# Computational notebook: a nanobody against a factor H binding protein-like domain

The target is the factor H binding protein-like C-terminal domain-containing protein from Neisseria weixii, possibly shown here as only one domain. Its meningococcal namesake is known for recruiting human factor H, a complement regulator.

Target sequence: MVTAPGFKENLDAEDVSFDTVRGYATQNLPSGGKFNYVGEALSQDQTGRLNYTVDFAAKTGSGFISDIAGGISLNEGRIGAMSHTNPDNTSISGYGISSTAHSNNGLSSTYKLGFFGPEADEIVGVVTSDHGDVGFGGKKQ

The binder is a nanobody, a single antibody domain that reads its target mostly through three loops, CDR1 to CDR3. Numbering runs sequentially along each chain.

Starting binder sequence: QVQLVESGGGLVQPGRSLRLSCAASGYTISTDVTAWYRQAPGKQRELVASIFSSGIILYADSVKGRFTISRDNGKNTVYLQMNSLKPEDTAVYYCNVRPRNYWGQGTQVTVSS

Modelled complex:
């Protein structure tokens, strides 16, 4: 039985990708507190706003990106160790969150983010999907 | 007042390099997300590269490995080094900063033999 494939080639997908991380990765996270991070999200052709909340006592975070893909929910994830190797084989390690995401347009995806600055002053991350990536960053309020 | 001034565009042959500059005044560029966009005639403006305040960088797939974005906080300037230029890179290149949402006037890059 061959169903009509749900396969769609998104010829504009993958125009923006997260491949290089430079910055001061947070080495010592706050021991507690619940903080909001607010900032920007960018895709190939849309811009949006990031709102992300991290509870350092519970070691969890979740958030939302508005105005891209009808809105993207960044589902709850747990803080853990995270590393990234750049294309030039340099790497950074620190702390981050990864989890699932979904858009109001119905696309299921994943996201990951890292904490940057001496007091987790900033987060930067990416939503990865078959329809292209959305880069985002926000500053602790 | 906030001002962004792009420079460094020009006419070059395929395979050559150009370096674009986006010089900011009236605010500190390191506190914002700075992005390079380009717009070819008859096309929508598209993201080329971005650098976040933390220094995290994103590239469009079409320029990965050829273009490099960087920031010099002392000069309050973001750069786009464009190597191995192709005719399809021909466009007006704009820098944009967020959340302030200021745009420069653009600089023309033309790649043709």

Every structure and every outcome below is computed by a prediction model; no experiment has tested any of them.

The site on the target mixes greasy and acidic surface. Phe18, Val21, Phe116 and Val124 offer nonpolar contact, while Asp15, Asp19, Glu40 and Glu122 bring negative charge. In the starting model, the binder's CDR2 covers much of the greasy part, CDR3 reaches Glu40, and CDR1 touches Lys139. Each step below is compared with the best design so far.

## Step 1: asparagine in place of Ser54

Ser54 sits in CDR2, where its backbone hydrogen-bonds to the target's Glu122. The edit puts a larger, still polar side chain there. Benchmarked against the best design so far, the Asn54 variant is predicted to rank lower for binding, so Ser54 stays. The model gives no reliable placement for Asn54. The added bulk may be unwelcome, but the contacts do not settle it.

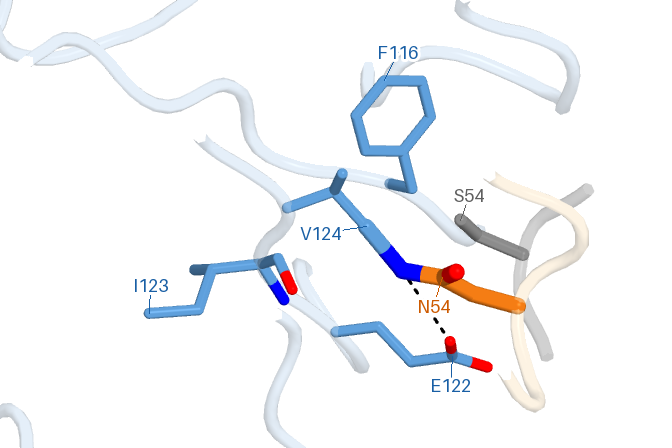
Asparagine in place of the binder's Ser54, with the old side chain gray, the new one orange and target residues Phe116, Glu122, Ile123 and Val124 blue. Throughout, dashed lines are the polar contacts of just the one model drawn; the discussion ignores those that don't recur across predictions.

## Step 2: alanine in place of Ile57, leucine in place of Pro99

Ile57, in CDR2, pairs backbone to backbone with the target's Thr20. Pro99, in CDR3, rests against Glu40. Predicted binding strength for the Ala57 and Leu99 variant seems lower than for the best design so far, which is kept. Neither new residue is placed with confidence. Leucine offers nothing polar to the acidic Glu40, which may contribute, but the paired edits cannot be separated.

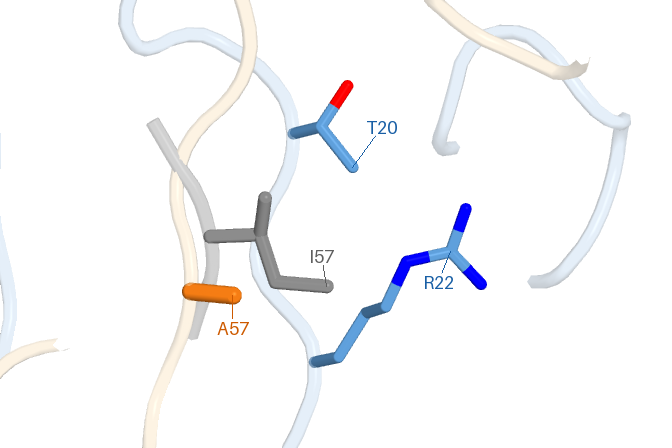
Alanine in place of the binder's Ile57, beside target residues Thr20 and Arg22.

## Step 3: isoleucine in place of Val33, tyrosine in place of Arg98

Val33, in CDR1, only grazes the target's Leu42. Arg98, in CDR3, lies against Glu40 and Thr47 and forms a salt bridge with Glu40. The binder is changed by both edits at once. What follows for predicted binding is impairment, and neither edit is carried forward. The model finds no dependable position for either residue. Tyrosine is neutral and cannot replace the salt bridge, a possible factor, though the effect of Ile33 is not isolated.

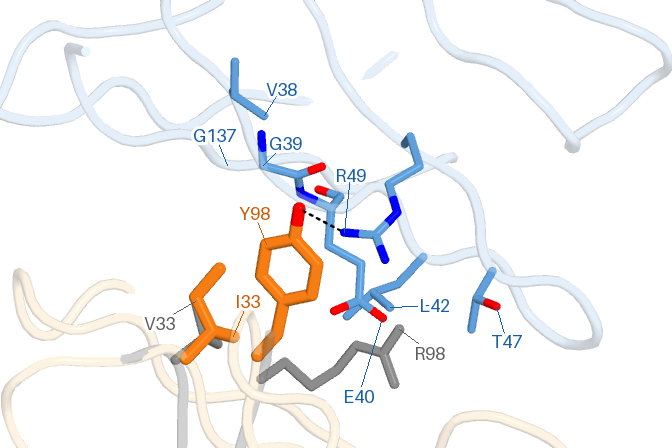
Tyrosine in place of the binder's Arg98 and isoleucine in place of Val33, near target residues Val38, Gly39, Glu40, Leu42, Thr47, Arg49 and Gly137.

## Step 4: glutamine in place of Thr31

Thr31, in CDR1, hydrogen-bonds through its backbone to the target's Lys139. The edit lengthens the side chain and keeps it polar. The Gln31 variant probably binds as strongly, by the model's estimate, and the best design so far remains unchanged. The backbone bond to Lys139 survives, the pose moves somewhat, and the binder's Glu46 gains a hydrogen bond to Gln44. Since the backbone makes the Lys139 contact, the side chain may matter little.

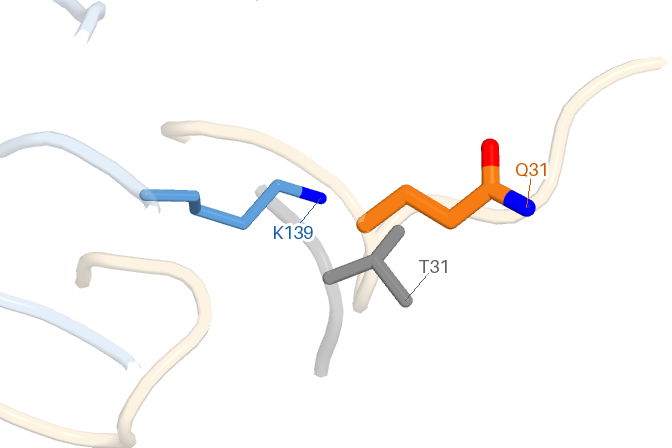
Glutamine in place of the binder's Thr31, near target residue Lys139.

## Step 5: serine in place of Arg98

This edit returns to Arg98 alone, with its packing on Glu40 and Thr47 and its salt bridge to Glu40. Serine in place of Arg98, within the binding region of the binder, disfavors predicted binding to the target. Arg98 is retained. Ser98 has no trustworthy placement in the model. Serine is short and uncharged, so it probably replaces neither the packing nor the salt bridge.

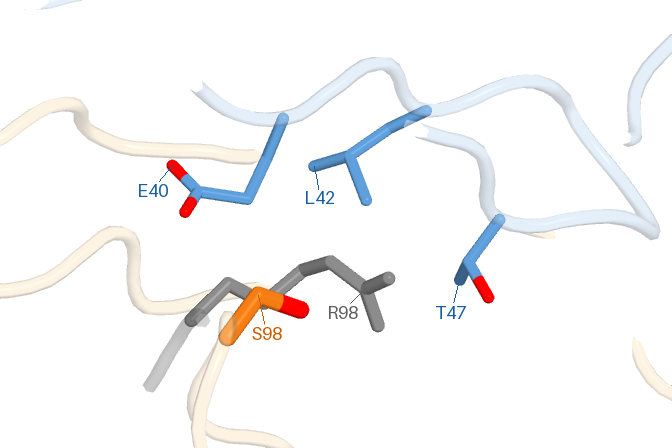
Serine in place of the binder's Arg98, near target residues Glu40, Leu42 and Thr47.

## Step 6: arginine in place of Leu58 and of Pro99

Leu58, in CDR2, nestles against the target's Val16 and Phe18, while Pro99 leans on Glu40. Both become long and positively charged. Computed Arg58 and Arg99 vs. the best design so far; outcome negative for predicted binding. The edits are dropped, and the new contacts remain unresolved. A charge at position 58 would suit nonpolar neighbors poorly, which may explain part of the loss; the share due to Arg99 is unknown.

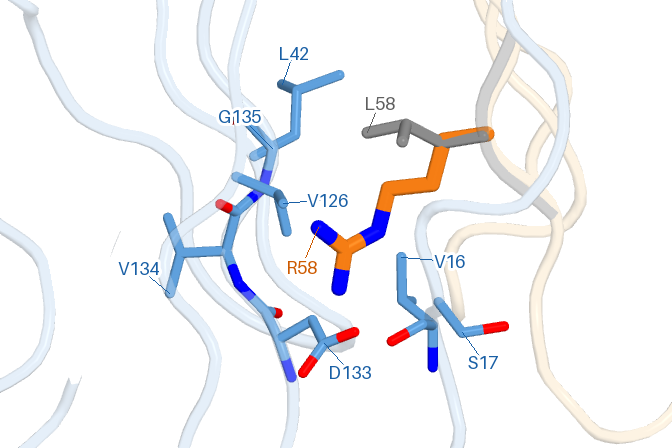
Arginine in place of the binder's Leu58, laid onto the earlier design's pose, with target residues Val16, Ser17, Leu42, Val126, Asp133, Val134 and Gly135.

## Step 7: serine in place of Thr31

Thr31 again contributes its backbone hydrogen bond to Lys139; serine keeps the hydroxyl and trims the side chain. Benchmarked against the best design so far, the Ser31 variant is predicted to rank equally for binding, and Thr31 stays. The Lys139 bond persists, and the binder's Glu46 picks up a hydrogen bond to Gln44. As with glutamine, a contact made by the backbone seems indifferent to the side chain.

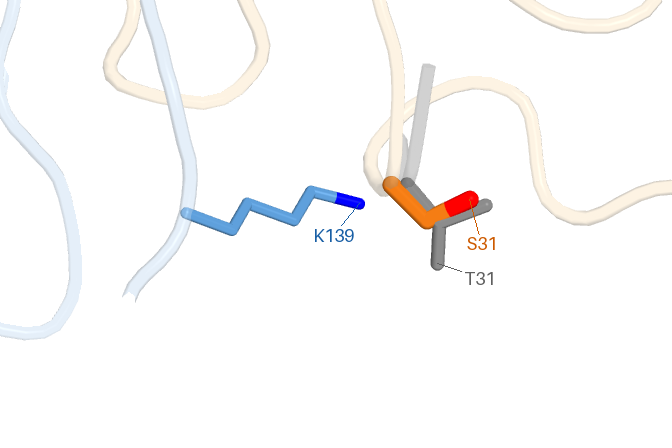
Serine in place of the binder's Thr31, near target residue Lys139.

## Step 8: lysine in place of Arg98

Arg98 still bridges to Glu40 and packs on Glu40 and Thr47. Lysine preserves the positive charge on a different side chain. Predicted binding strength for the Lys98 variant seems lower than for the best design so far, so the arginine is kept. No firm position emerges for Lys98. Positive charge alone is apparently not enough here, and the contacts do not show why.

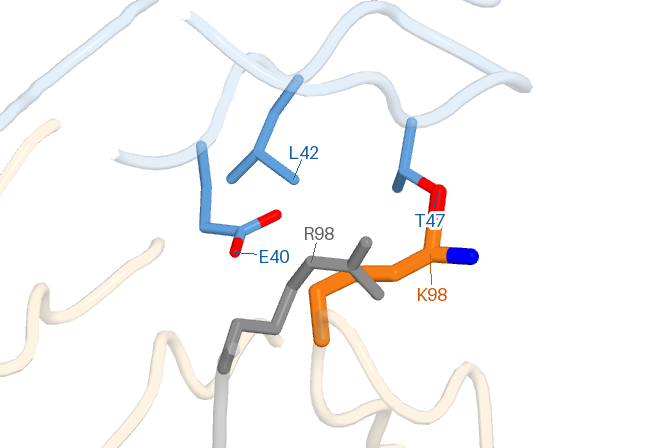
Lysine in place of the binder's Arg98, near target residues Glu40, Leu42 and Thr47.

## Step 9: proline in place of Arg98

The same arginine, with its salt bridge and packing, now gives way to a compact, nonpolar residue. The binder is changed by proline in place of Arg98. What follows for predicted binding is no net effect, and the best design so far keeps its arginine. The pose shifts: Pro98 packs on Leu42 and Thr47, the binder's Asp32 comes near the like-charged Glu40, and Ile56 leaves Phe18. Nonpolar packing may offset the lost salt bridge.

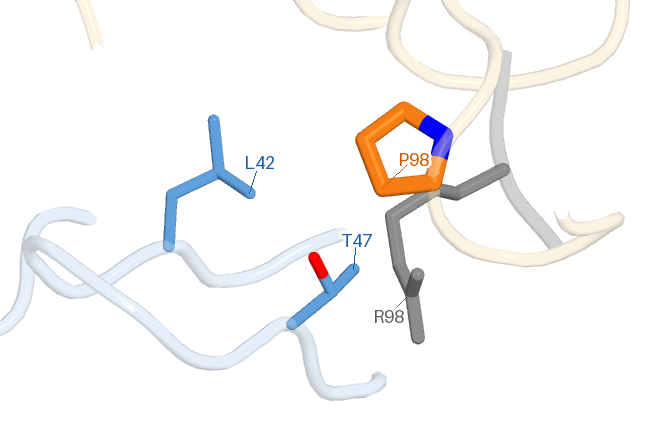
Proline in place of the binder's Arg98, with the old binder laid onto the new pose and target residues Leu42 and Thr47 shown.

## Step 10: arginine in place of Ser54 and of Ile56

Ser54 offers a backbone hydrogen bond to Glu122. Its CDR2 neighbor Ile56 is buried among Phe18, Val21, Phe116 and Val124. The Arg54 and Arg56 variant probably binds less strongly, according to the prediction, and neither arginine is carried forward. The model cannot place them confidently. Charge at position 56 is a poor match for those nonpolar side chains, though the two edits are not separated.

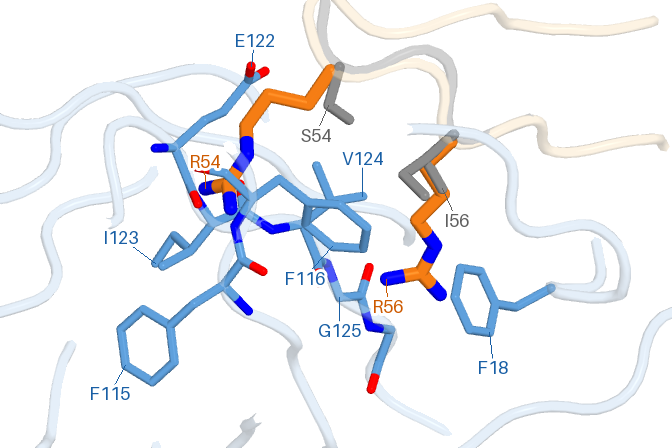
Arginine in place of the binder's Ile56 and Ser54, laid onto the earlier design's pose, with target residues Phe18, Phe115, Phe116, Glu122, Ile123, Val124, Gly125 and Val126.

## Step 11: serine in place of Gly55

Gly55, in CDR2, makes only slight contact with the target's Arg22. The edit adds a small polar side chain. Serine in place of Gly55, within the binding region of the binder, has a neutral influence on predicted binding to the target. Gly55 stays. Ser55 has the same marginal contact with Arg22, so the added hydroxyl seems to find no useful partner.

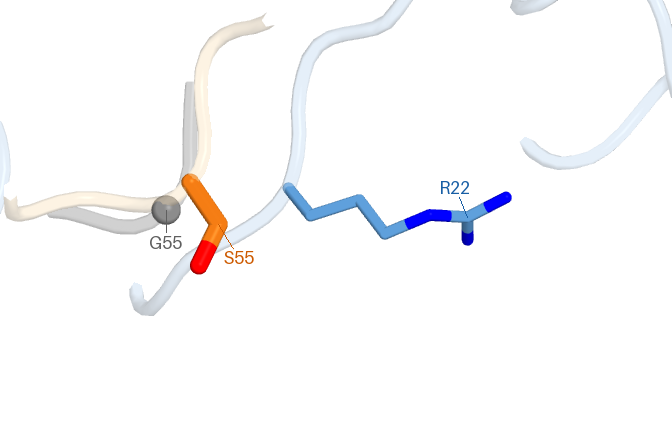
Serine in place of the binder's Gly55, near target residue Arg22.

## Step 12: tyrosine in place of Leu58

Leu58 packs on Val16 and Phe18. Tyrosine brings an aromatic ring and a hydroxyl. Computed Tyr58 vs. the best design so far; outcome negative for predicted binding, and Leu58 is kept. Tyr58 has no settled pose. The larger, more polar side chain may not fit where an aliphatic one did.

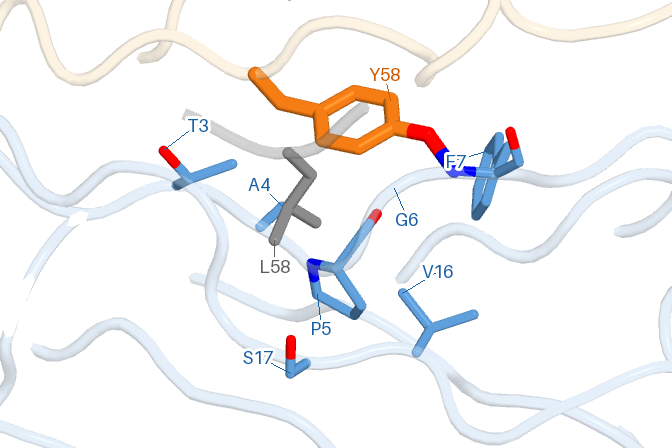
Tyrosine in place of the binder's Leu58, near target residues Thr3, Ala4, Pro5, Gly6, Phe7, Val16 and Ser17.

## Step 13: glutamate in place of Arg98

Arg98 pairs with the target's Glu40 and also touches Thr47; this edit reverses its charge. Benchmarked against the best design so far, the Glu98 variant is predicted to rank lower for binding, and arginine remains. The model offers no convincing placement. Two negative charges, Glu98 and Glu40, would be expected to repel.

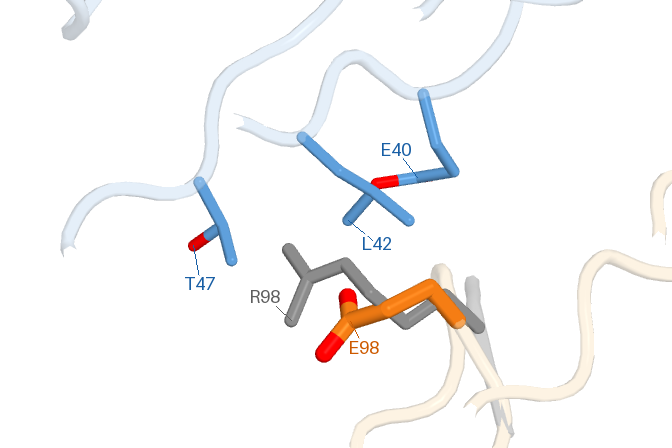
Glutamate in place of the binder's Arg98, laid onto the earlier design's pose, with target residues Glu40, Leu42 and Thr47.

## Step 14: valine in place of Ile56

Ile56 packs on Phe18, Val21, Phe116 and Val124. Valine is slightly smaller but equally nonpolar. Predicted binding strength for the Val56 variant seems higher than for the best design so far, so Val56 is carried forward. It keeps Phe18, Phe116 and Val124, and pairs backbone to backbone with Arg22. Elsewhere in the binder, Glu46 hydrogen-bonds to Gln44 and Leu47 packs on Leu42. A compact nonpolar side chain appears to suit this patch.

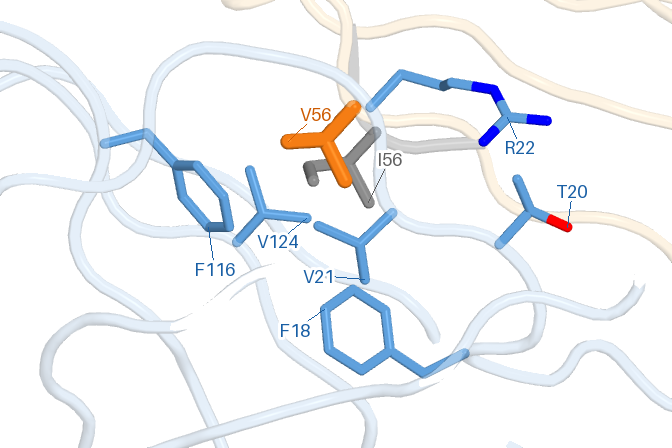
Valine in place of the binder's Ile56, near target residues Phe18, Thr20, Val21, Arg22, Phe116 and Val124.

## Step 15: tyrosine in place of Phe52, alanine in place of Ile57

In the updated design, Phe52 of CDR2 packs on Val124, Phe136 and Gly137, while Ile57 has only light contact with Thr20 and Arg22. The binder is changed by both edits. What follows for predicted binding is a large enhancement, and both are carried forward. Tyr52 keeps all three contacts, Ala57 has no lasting one, and Ser53 gains a backbone hydrogen bond to Glu122. Tyrosine retains the aromatic ring, which may preserve the packing, but the gain cannot be assigned to either edit.

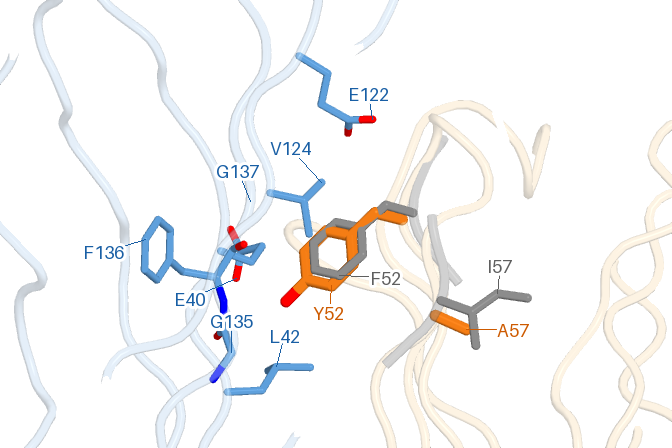
Tyrosine in place of the binder's Phe52 and alanine in place of Ile57, near target residues Glu40, Leu42, Glu122, Val124, Gly135, Phe136 and Gly137.

## Step 16: methionine in place of Tyr52

Tyr52 packs on Val124, Phe136 and Gly137. Methionine is nonpolar too, but flexible and without a ring. The Met52 variant probably binds much less strongly, as modelled, and Tyr52 is retained. Met52 gets no dependable placement. Losing the aromatic ring beside Phe136 is a plausible reason.

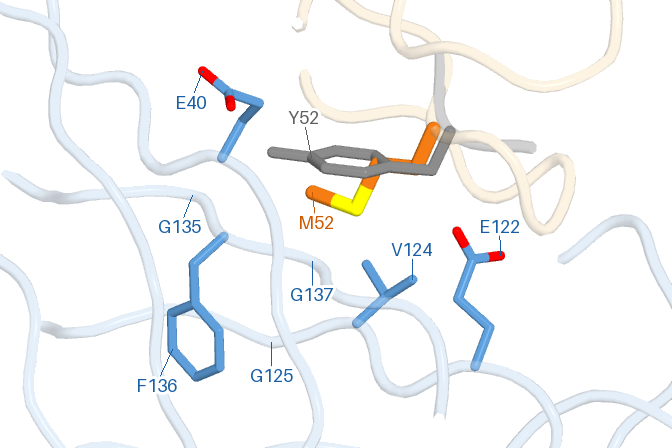
Methionine in place of the binder's Tyr52, laid onto the earlier design's pose, with target residues Glu40, Glu122, Val124, Gly125, Gly135, Phe136 and Gly137.

## Step 17: isoleucine in place of Leu58

Leu58 now packs on Phe18, Val126 and Gly135. Isoleucine has the same size and nonpolar character but a different branching. Isoleucine in place of Leu58, within the binding region of the binder, favors predicted binding to the target, and it is carried forward. The pose shifts, and Ile58 packs on Val124, Val126 and Gly135. There are costs: Ser53 loses a hydrogen bond to Glu122, and the binder's Asp61 nears the like-charged Asp133. The changed shape may fit the valines better.

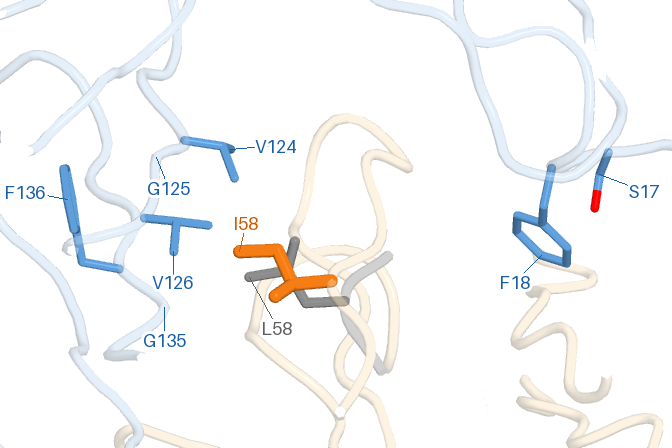
Isoleucine in place of the binder's Leu58, near target residues Ser17, Phe18, Val124, Gly125, Val126, Gly135 and Phe136.

## Step 18: lysine in place of Pro99 and of Arg100

Pro99 now makes only passing contact with Glu40, and its CDR3 neighbor Arg100 has no stable target contact. Computed Lys99 and Lys100 vs. the best design so far; outcome strongly negative for predicted binding. Both edits are left out. Neither lysine is placed reliably. The slight contacts beforehand do not explain so large a drop, and the two edits are not separated.

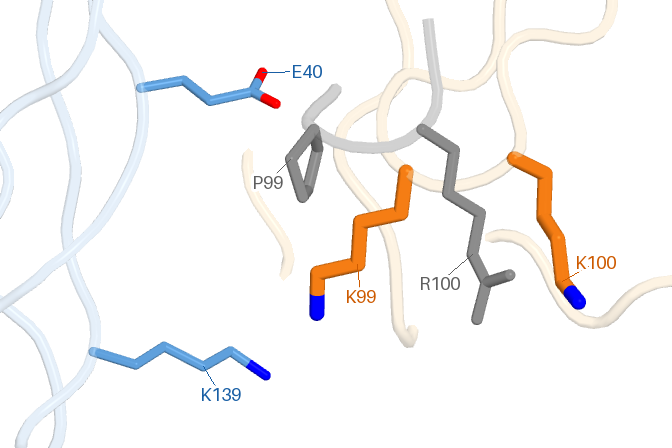
Lysine in place of the binder's Pro99 and Arg100, near target residues Glu40 and Lys139.

## The best design overall

The best design is the one reached with isoleucine at position 58. It carries Tyr52, Val56, Ala57 and Ile58, and is predicted to bind far better than the starting binder.

Final binder sequence: QVQLVESGGGLVQPGRSLRLSCAASGYTISTDVTAWYRQAPGKQRELVASIYSSGVAIYADSVKGRFTISRDNGKNTVYLQMNSLKPEDTAVYYCNVRPRNYWGQGTQVTVSS

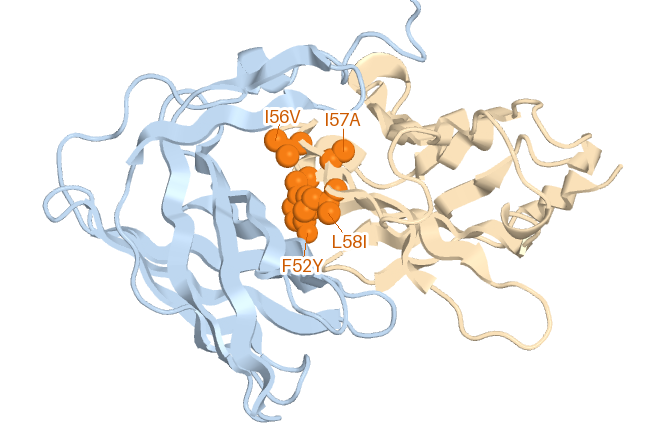
The whole final complex, with the target pale blue, the binder pale orange and the side chains that differ from the start as orange spheres.

## What this target wants from a binder

The predictions favor a CDR2 that presents nonpolar side chains to the target's strands. Position 52 wants an aromatic residue against Val124, Phe136 and Gly137: tyrosine and phenylalanine both pack there, while methionine fares much worse. Position 56 favors valine over isoleucine, against Phe116 and Val124. Position 58 favors isoleucine over leucine, against Val124, Val126 and Gly135; tyrosine does worse. Arginine also appears unsuited to positions 56 and 58, though it was tried only in pairs.

Position 98 does best with arginine, which packs on Glu40 and Thr47 and bridges to Glu40. Proline is predicted to be level, whereas serine, lysine and glutamate are worse, so neither charge nor small size alone is a safe guide. Ser54 is best left alone: it bonds to Glu122, and asparagine lowers the prediction. Pro99 also looks worth keeping, although every change there came with another edit.

Positions 31 and 55 tolerate the changes tried, and the bond from position 31 to Lys139 belongs to the backbone. Alanine at 57 is acceptable alongside Tyr52, but its own effect is unknown. The closeness of Asp61 to Asp133 remains a possible weakness in the final model.